# Designing a minibinder against a Nitrososphaerota peroxiredoxin

The surface this binder covers, on a peroxiredoxin from Nitrososphaerota, consists mostly of loops. One presents hydrophobic side chains beside an aspartate, another is largely polar, and a small patch next to a helix completes the site. The binder is a helical protein of 64 residues.

Target sequence: MTEIGSTLPSFELPDADGKLVDISKFKGKNIVLVFYPAAFTGVCKTELCYFRDSLSKLSEANAEVIGISVDYPFSVKEFATSNDIKFLLLCDYTKTIINKFNLEFSNFLDLPGYTVAKRSVLIVDKEGIIKYKWVADNPGQEPDYSEVLSKVSSMQ

Starting binder: GREEMERELAEIRERIRRLKDPRDRFELIEEYYKIQGMINSGRASEEEVRRAIRKLRRELRKAE

The two are predicted to dock like this:
Amino acid sequence: MTEIGSTLPSFELPDADGKLVDISKFKGKNIVLVFYPAAFTGVCKTELCYFRDSLSKLSEANAEVIGISVDYPFSVKEFATSNDIKFLLLCDYTKTIINKFNLEFSNFLDLPGYTVAKRSVLIVDKEGIIKYKWVADNPGQEPDYSEVLSKVSSMQ
Amino acid sequence: GREEMERELAEIRERIRRLKDPRDRFELIEEYYKIQGMINSGRASEEEVRRAIRKLRRELRKAE
């Protein structure tokens, strides 16, 4: 479960280079987990570029940004390179994590069976406790970026 | 108001589904998602949303 007040479940996912990353390695830091439907869609580009441009403010609040989608590493690598995204992007290509977190969005782009991540933001504190959760009602809804930054800043 | 805009978007969504060119469908459905998101968030003005709907409808007519 990913309710506010719960411990973030442990998981491993490959990064854009295919290297497995264990999320528990980020204990001791605040984490902004950004789930997004698919690389190279307009809203996902806007969202991830916003977080890219906010990295200095987030670093001041001792926070890391981690993006998660169901895209596989090669596509994610190109997406990151094309948009100068330097923060970690993880690849839930089996959809195991979005299923466990109840974040599946079915039939993306009206393609039957195309399941992607619901756009969402989880903020996790240094002890691994979820302190903020936002889940979009539809793939085009963006998070409240000022609310996210404000929440992270309050957690120093 | 919002109910009127949502009815317009539902009509547009169905017309997008009937487009034969998949590239047109993907482009327009993505814009549809963006407008729906503007409405759901409540942060965009009604004027901004209506302008976006008019633009989407114009692009839809070009693709039909």

In the starting design, Arg13 and Arg17 of the binder's first helix form salt bridges with target Asp110. On its second helix, Phe26 rests against target Leu111, Ile29 against Leu109, Glu30 against Thr41 and Gln36 against Asn138. Binder Tyr33 lies against target Phe108, Leu109 and Pro139 and hydrogen bonds to the Leu109 backbone. From the following loop, binder Arg43 hydrogen bonds to the backbone of target Glu142 and Pro143 and touches Asp144.

All structures and binding outcomes here are computed, and none is measured. Each mutant is made from, and compared with, the best design so far, which we call the parent sequence. Changes always refer to binder residues.

## 1. Glu30Asp

The Glu30Asp mutant is predicted to bind the target more strongly than the parent sequence. Aspartate keeps the negative charge but is one methylene shorter. Where glutamate rests against target Thr41, aspartate only grazes Thr41, Gly42 and Leu109.

The gains appear elsewhere: binder Lys34 meets target Val43, while binder Asn40 and the backbone of Tyr33 hydrogen bond to target Asn138. The shorter side chain may let the second helix settle more comfortably. Asp30 is carried forward.

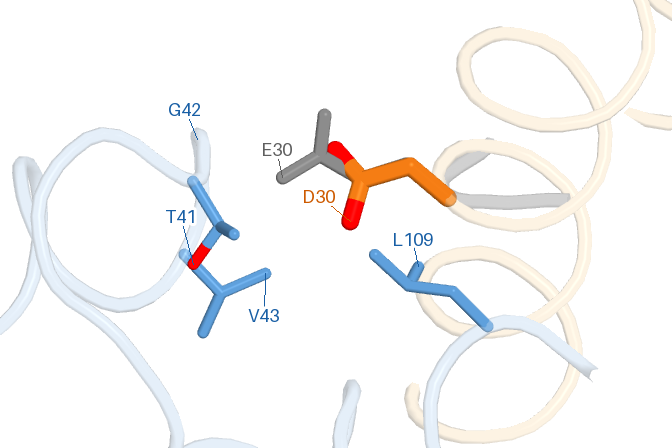
Glu30Asp near target Thr41, Gly42, Val43 and Leu109, with the old side chain gray, the new one orange and target residues blue. The close-ups each come from a single predicted structure, whose polar contacts are dashed; the text goes by what most predictions agree on, which may be fewer bonds.

## 2. Tyr33Glu + Asn40Ser

In the prediction, Tyr33Glu + Asn40Ser seems to hurt binding. Glu33 still touches target Pro139 but loses tyrosine's packing on Phe108 and Leu109 and its hydrogen bonds. Ser40 keeps the bond to target Asn138 but lets go of Gln141, and binder Gln36 loses contact with Asn138.

A carboxylate is a poor substitute for an aromatic ring on a hydrophobic patch, which makes it the likelier cause, though the changes are not separated. The parent sequence stays.

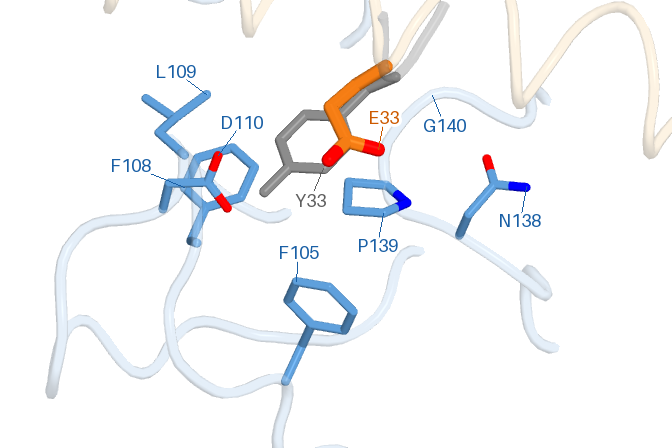
Tyr33Glu with target Phe108, Leu109, Pro139 and their neighbours.

## 3. Gln36Lys + Ser41Ala

Judged against the parent sequence, Gln36Lys + Ser41Ala confers greatly diminished predicted binding. In the parent, these second-helix residues face the polar loop, Gln36 lying against target Asn138 and Ser41 brushing Gln141. The mutant adds a positive charge and removes a hydroxyl, but it yields no reliable bound structure, so contacts cannot tell us which matters. Neither change is kept.

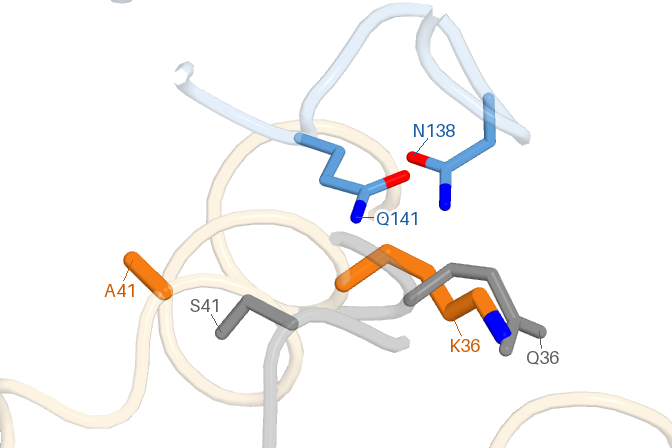
Gln36Lys + Ser41Ala with target Asn138 and Gln141.

## 4. Arg13Lys + Asp30Glu

Placed in the parent sequence, Arg13Lys + Asp30Glu shifts predicted binding sharply for the worse. Lys13 preserves the salt bridge to target Asp110. Glu30 returns to target Thr41 and hydrogen bonds to the Gly42 backbone, but binder Asn40 and the Tyr33 backbone lose their bonds to Asn138.

This partly reverses the first mutant, and suggests again that a closer contact at position 30 can cost contacts farther along the helix. Lysine's share of the loss is unknown. Both changes are dropped.

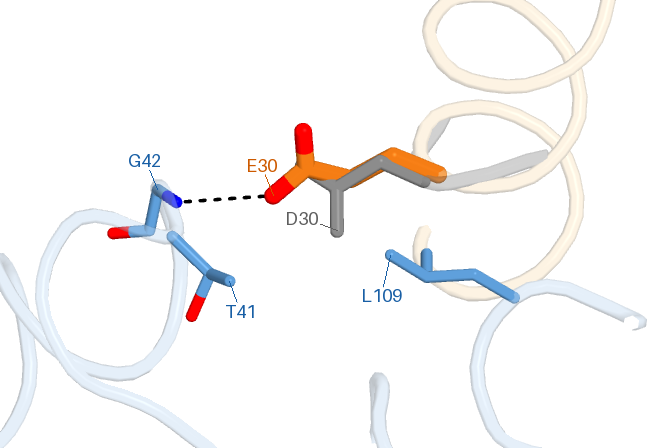
Asp30Glu beside target Thr41, Gly42 and Leu109.

## 5. Tyr33Glu + Arg43Asn

For Tyr33Glu + Arg43Asn, modelled binding is weaker than that of the parent sequence. Glu33 hydrogen bonds to target Asn138 and touches Pro139, but again abandons Phe108 and Leu109. Asn43, shorter than arginine and uncharged, gives up the contacts with target Glu142, Pro143 and Asp144.

Binder Asp30 now leans on target Leu109, and Asn40 gains a backbone hydrogen bond with Gln141. These gains apparently cannot make up for the losses, and the parent sequence stands.

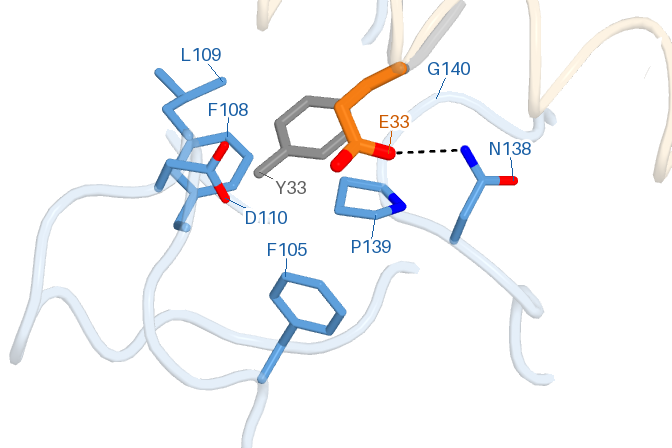
Tyr33Glu among target residues including Phe108, Leu109, Asn138 and Pro139.

## 6. Glu3Ala

Glu3Ala seems not to matter for predicted binding. Position 3 lies near the start of the first helix, and neither residue makes a lasting contact with the target. Alanine suits a helix well, but removing this distant charge gives the interface nothing new. Glu3 stays.

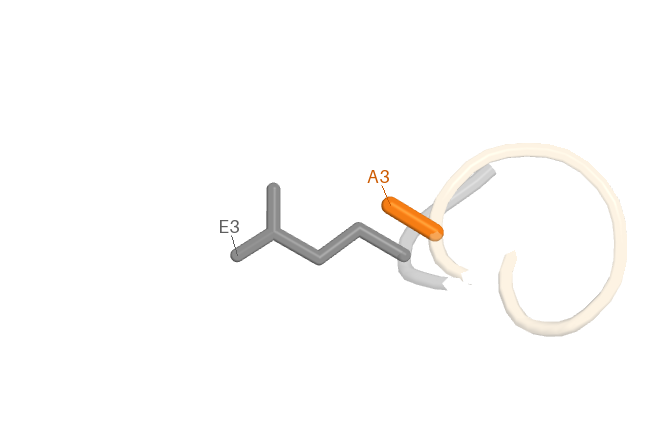
Glu3Ala, with no target residue close enough to be drawn.

## 7. Gln36Leu

Relative to the parent sequence, Gln36Leu confers much poorer predicted binding. It replaces the polar amide lying against target Asn138 with a branched hydrocarbon of similar size. No dependable pose emerges, so there are no new contacts to explain the loss. We learn only that leucine fares badly in this particular sequence, and the change is not adopted here.

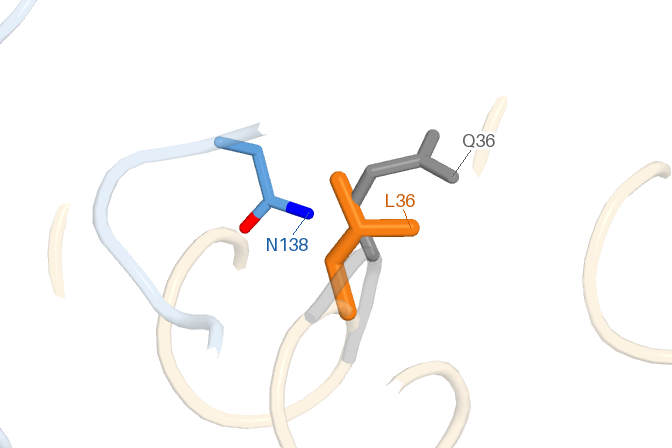
Gln36Leu next to target Asn138.

## 8. Asp30Lys + Arg43Asn

Introducing Asp30Lys + Arg43Asn shifts predicted binding very unfavorably. The first change reverses a charge and lengthens the side chain near target Thr41 and Gly42. The second removes the arginine that holds the backbone of target Glu142 and Pro143.

The complex cannot be modelled with confidence. Since Asn43 still allows a pose in mutant 5, Lys30 is a reasonable suspect, but it is not tested alone. The parent sequence is retained.

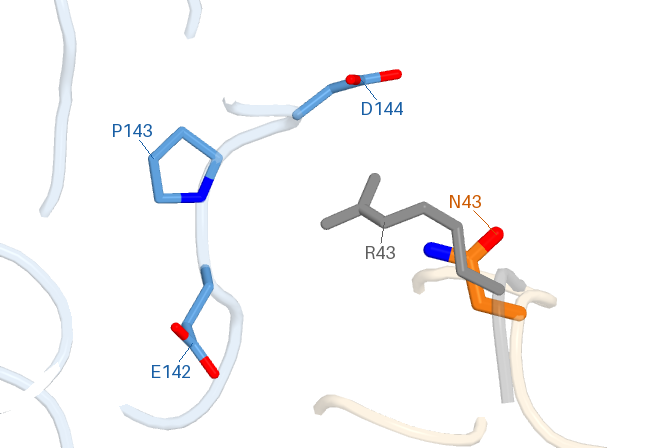
Arg43Asn with target Glu142, Pro143 and Asp144.

## 9. Phe26Ile + Gln36Leu

The Phe26Ile + Gln36Leu mutant is expected to bind more strongly than the parent sequence. In the parent, Phe26 only skims target Leu109, whereas Ile26 nestles against both Leu109 and Leu111. Leu36 lies against target Asn138, as glutamine does. Binder Arg43 gains a salt bridge with target Asp144, although Asn40 and the Tyr33 backbone lose their bonds to Asn138.

This mutant differs from mutant 7 only at position 26, so Ile26 is what turns the result around when Leu36 is present. A compact, branched side chain probably fits the leucines better than a flat ring. Whether Leu36 itself helps is unresolved, but both changes are carried forward.

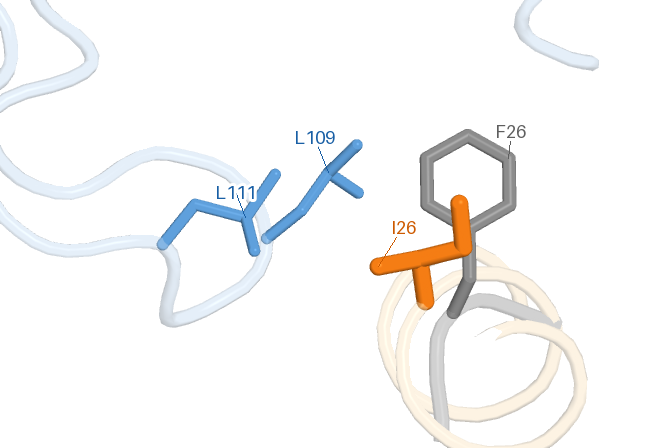
Phe26Ile beside target Leu109 and Leu111.

## 10. Asn40Thr + Glu47Arg

In the model, Asn40Thr + Glu47Arg seems to help binding. Asn40 in the parent makes only glancing contact with target Asp137, Asn138 and Gln141. Thr40 restores a hydrogen bond to Asn138 and packs against Gln141, a natural role for a residue bearing both a hydroxyl and a methyl.

Position 47, in the third helix, has no persistent target contact before or after. Its charge reversal could still act indirectly, so threonine cannot take sole credit. Both changes join the parent sequence.

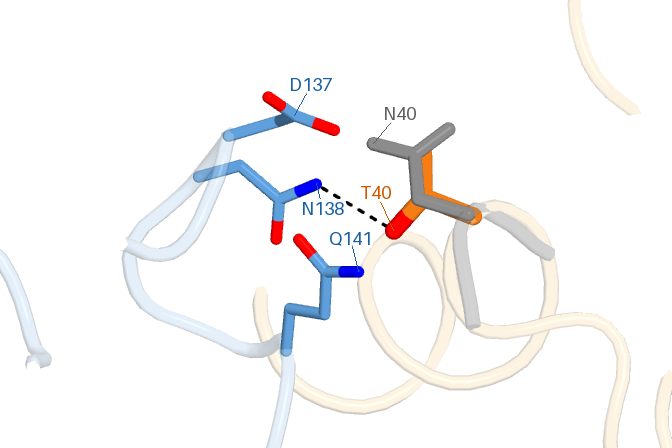
Asn40Thr with target Asp137, Asn138 and Gln141.

## 11. Leu36Ile + Thr40Phe

Compared with the parent sequence, Leu36Ile + Thr40Phe confers far weaker predicted binding. Ile36 meets target Gly140 instead of Asn138. Phe40 still touches Gln141, but its ring cannot supply the hydrogen bond to Asn138.

The binder shifts, bringing its Tyr33 and Gly37 to target Gly140 and its Lys34 to Gly42. Meanwhile, Tyr33 loses both its packing and its bond with target Leu109, and Arg43 loses its bond to Glu142. The altered shape at the polar loop appears to displace these anchors. Neither change is kept.

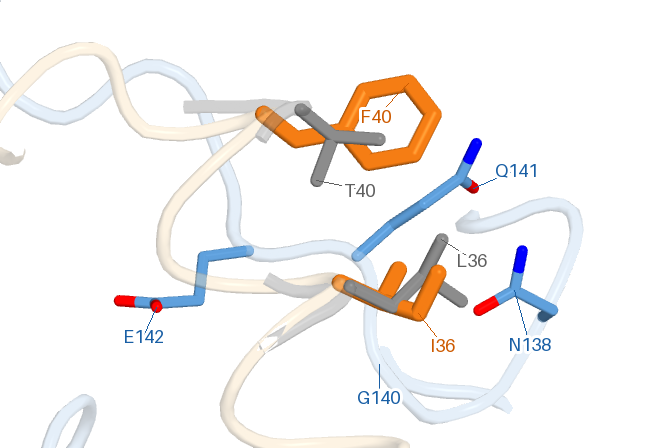
Leu36Ile + Thr40Phe with target Asn138, Gly140, Gln141 and Glu142, the old binder laid onto the new pose.

## 12. Tyr33Trp + Thr40Ser

Putting Tyr33Trp + Thr40Ser into the parent sequence shifts predicted binding unfavorably. Ser40 keeps threonine's contacts with target Asn138 and Gln141. The larger Trp33 lies against target Phe105, Asn138 and Pro139, leaving Phe108 and Leu109 and losing the backbone hydrogen bond.

Binder Asp30 picks up contact with Leu109, but the pattern suggests that an aromatic ring is not enough at position 33: tyrosine's shape and hydroxyl probably count too. The parent sequence stays.

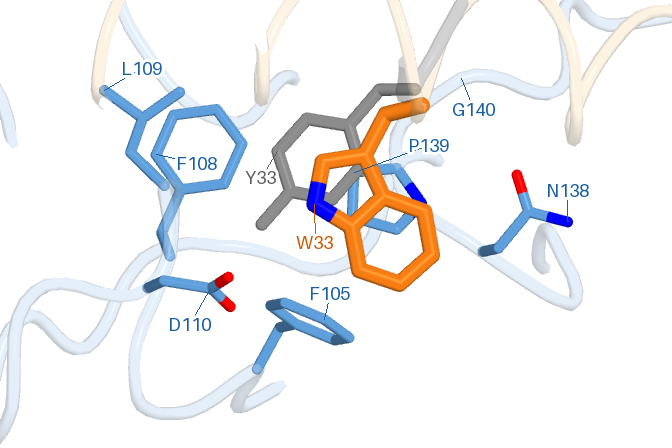
Tyr33Trp with target Phe105, Phe108, Leu109, Asn138, Pro139 and nearby residues.

## 13. Arg17His + Tyr33His

With Arg17His + Tyr33His, computed binding is weaker than that of the parent sequence. His17 touches and hydrogen bonds to target Asp110, but histidine is mostly neutral and the salt bridge disappears. The smaller ring of His33 retains only target Pro139, while binder Asp30 again meets Leu109. Either the lost charge pair or the lost tyrosine contacts could explain the decline, and both changes are discarded.

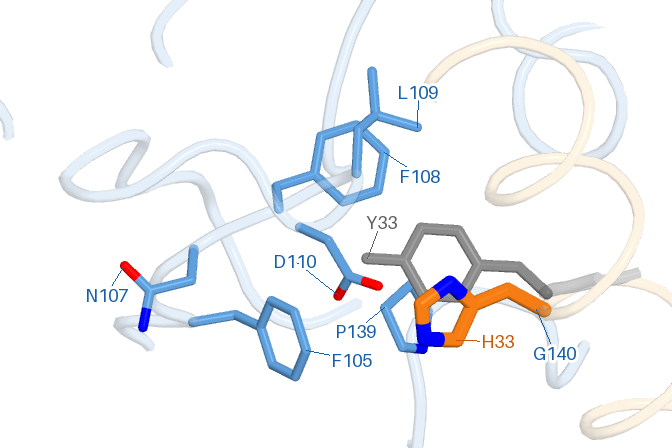
Tyr33His among target residues including Phe108, Leu109 and Pro139.

## 14. Ile29Val + Arg43Ala

Ile29Val + Arg43Ala seems, by prediction, to hurt binding. Valine, though one carbon smaller, keeps isoleucine's contacts with target Leu109 and Asp110, and binder Asp30 also leans on Leu109. Ala43 cannot reach target Glu142, Pro143 or Asp144. The missing arginine is the more evident explanation, although looser packing by valine may contribute. The parent sequence is unchanged.

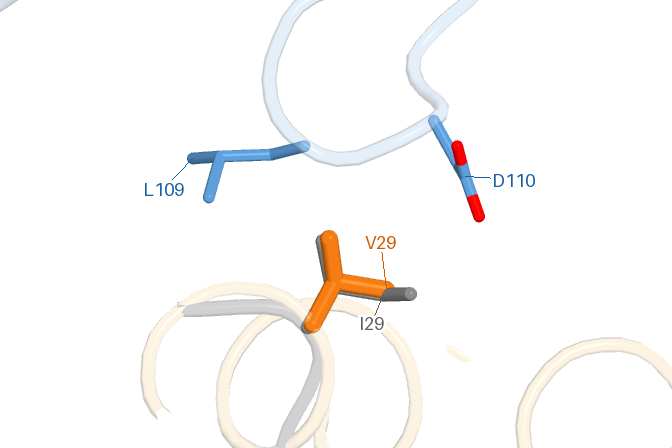
Ile29Val beside target Leu109 and Asp110.

## 15. Arg23Met

Against the parent sequence, Arg23Met confers essentially no change in predicted binding. Neither residue at this second-helix position engages the target steadily. Binder Asp30 gains the Leu109 contact seen in several poorer mutants, so that contact alone says little about a design's quality. Arg23 stays.

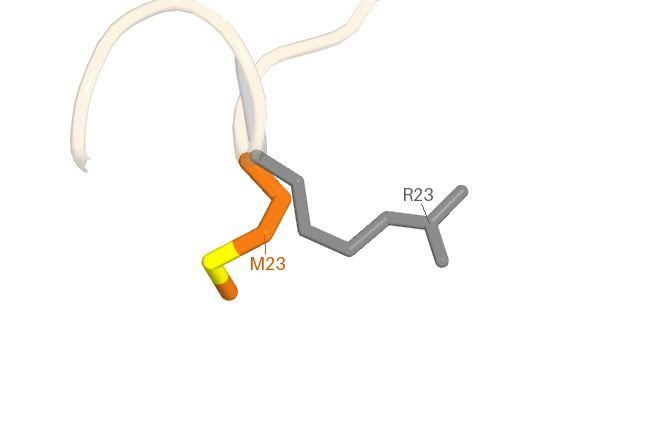
Arg23Met, with no target residue near enough to appear.

## 16. Arg13Pro + Ile29Leu

In the parent sequence, Arg13Pro + Ile29Leu shifts predicted binding strongly downward. Leu29 keeps the contacts with target Leu109 and Asp110, but Pro13 loses the salt bridge to Asp110. Proline also lacks the backbone NH that a helix needs for its hydrogen bonds, so it may distort the first helix. That makes it the likelier cause, though it is not isolated. Neither change is adopted.

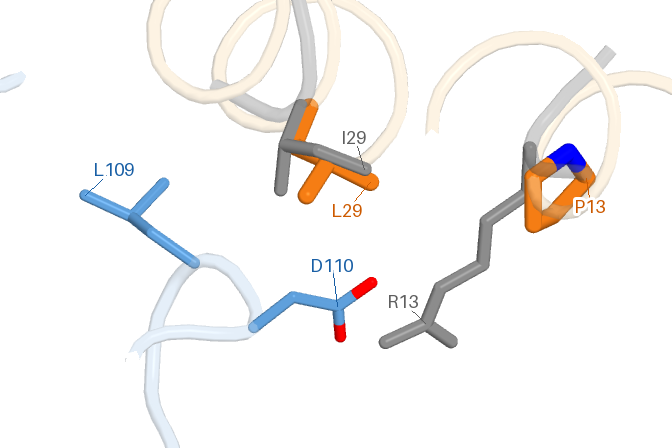
Arg13Pro + Ile29Leu with target Leu109 and Asp110.

## 17. Ile35Val + Ala44Val

The Ile35Val + Ala44Val mutant is predicted to bind more strongly than the parent sequence. Position 35 is in the second helix and position 44 is in the loop after it. Neither has a steady target contact before or after, so direct contacts do not explain the gain. The valines might adjust the binder's own packing around their interface neighbours, Leu36 and Arg43. Both are carried forward.

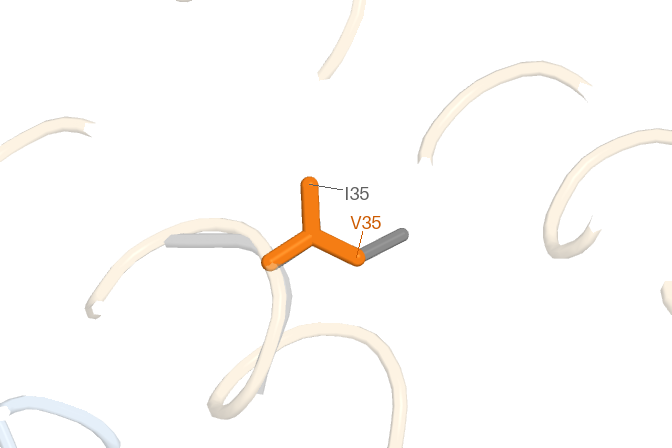
Ile35Val, with no target residue close enough to be shown.

## What this target wants from a binder

The best design overall is mutant 17, which carries Phe26Ile + Glu30Asp + Ile35Val + Gln36Leu + Asn40Thr + Ala44Val + Glu47Arg. Its interface is modelled with confidence, and its predicted binding is far better than that of the starting design.

Final binder: GREEMERELAEIRERIRRLKDPRDRIELIDEYYKVLGMITSGRVSEREVRRAIRKLRRELRKAE

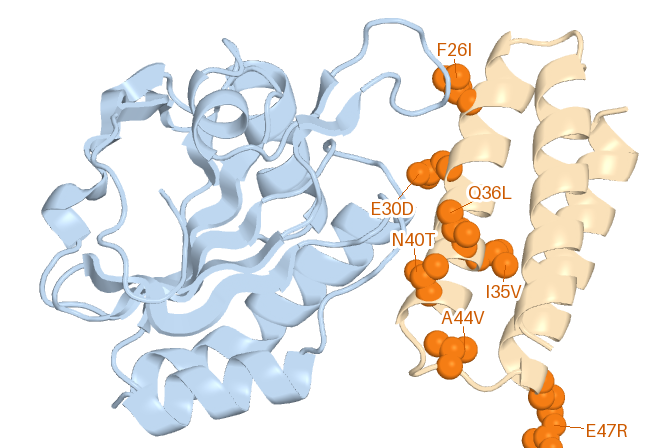
The whole final complex, with the target pale blue, the binder pale orange and side chains that differ from the start as orange spheres.

At the hydrophobic loop, the predictions favor branched aliphatic side chains: binder Ile26 against target Leu109 and Leu111, and Ile29 against Leu109. They favor tyrosine at position 33, covering target Phe108, Leu109 and Pro139 while bonding to the Leu109 backbone. Every mutant that replaces it loses the Phe108 and Leu109 contacts and fares worse, though each also carries a second change.

Around this core, the predictions favor Arg13 and Arg17 paired with target Asp110, and Arg43 reaching the backbone of Glu142 and Pro143. Position 30 suits a short aspartate, which in the final model touches target Thr41 and bonds to the Gly42 backbone, with binder Lys34 against Val43 nearby. Position 40 suits a small hydrogen-bonding residue such as threonine, facing target Asn138. Leu36 also lies against Asn138, but succeeds here only in the company of Ile26.

The predictions argue against longer side chains at position 30, a bulky ring at 40, proline in the first helix and shortening the interface arginines. Most of these lessons come from paired changes, so they are best treated as hypotheses to test singly.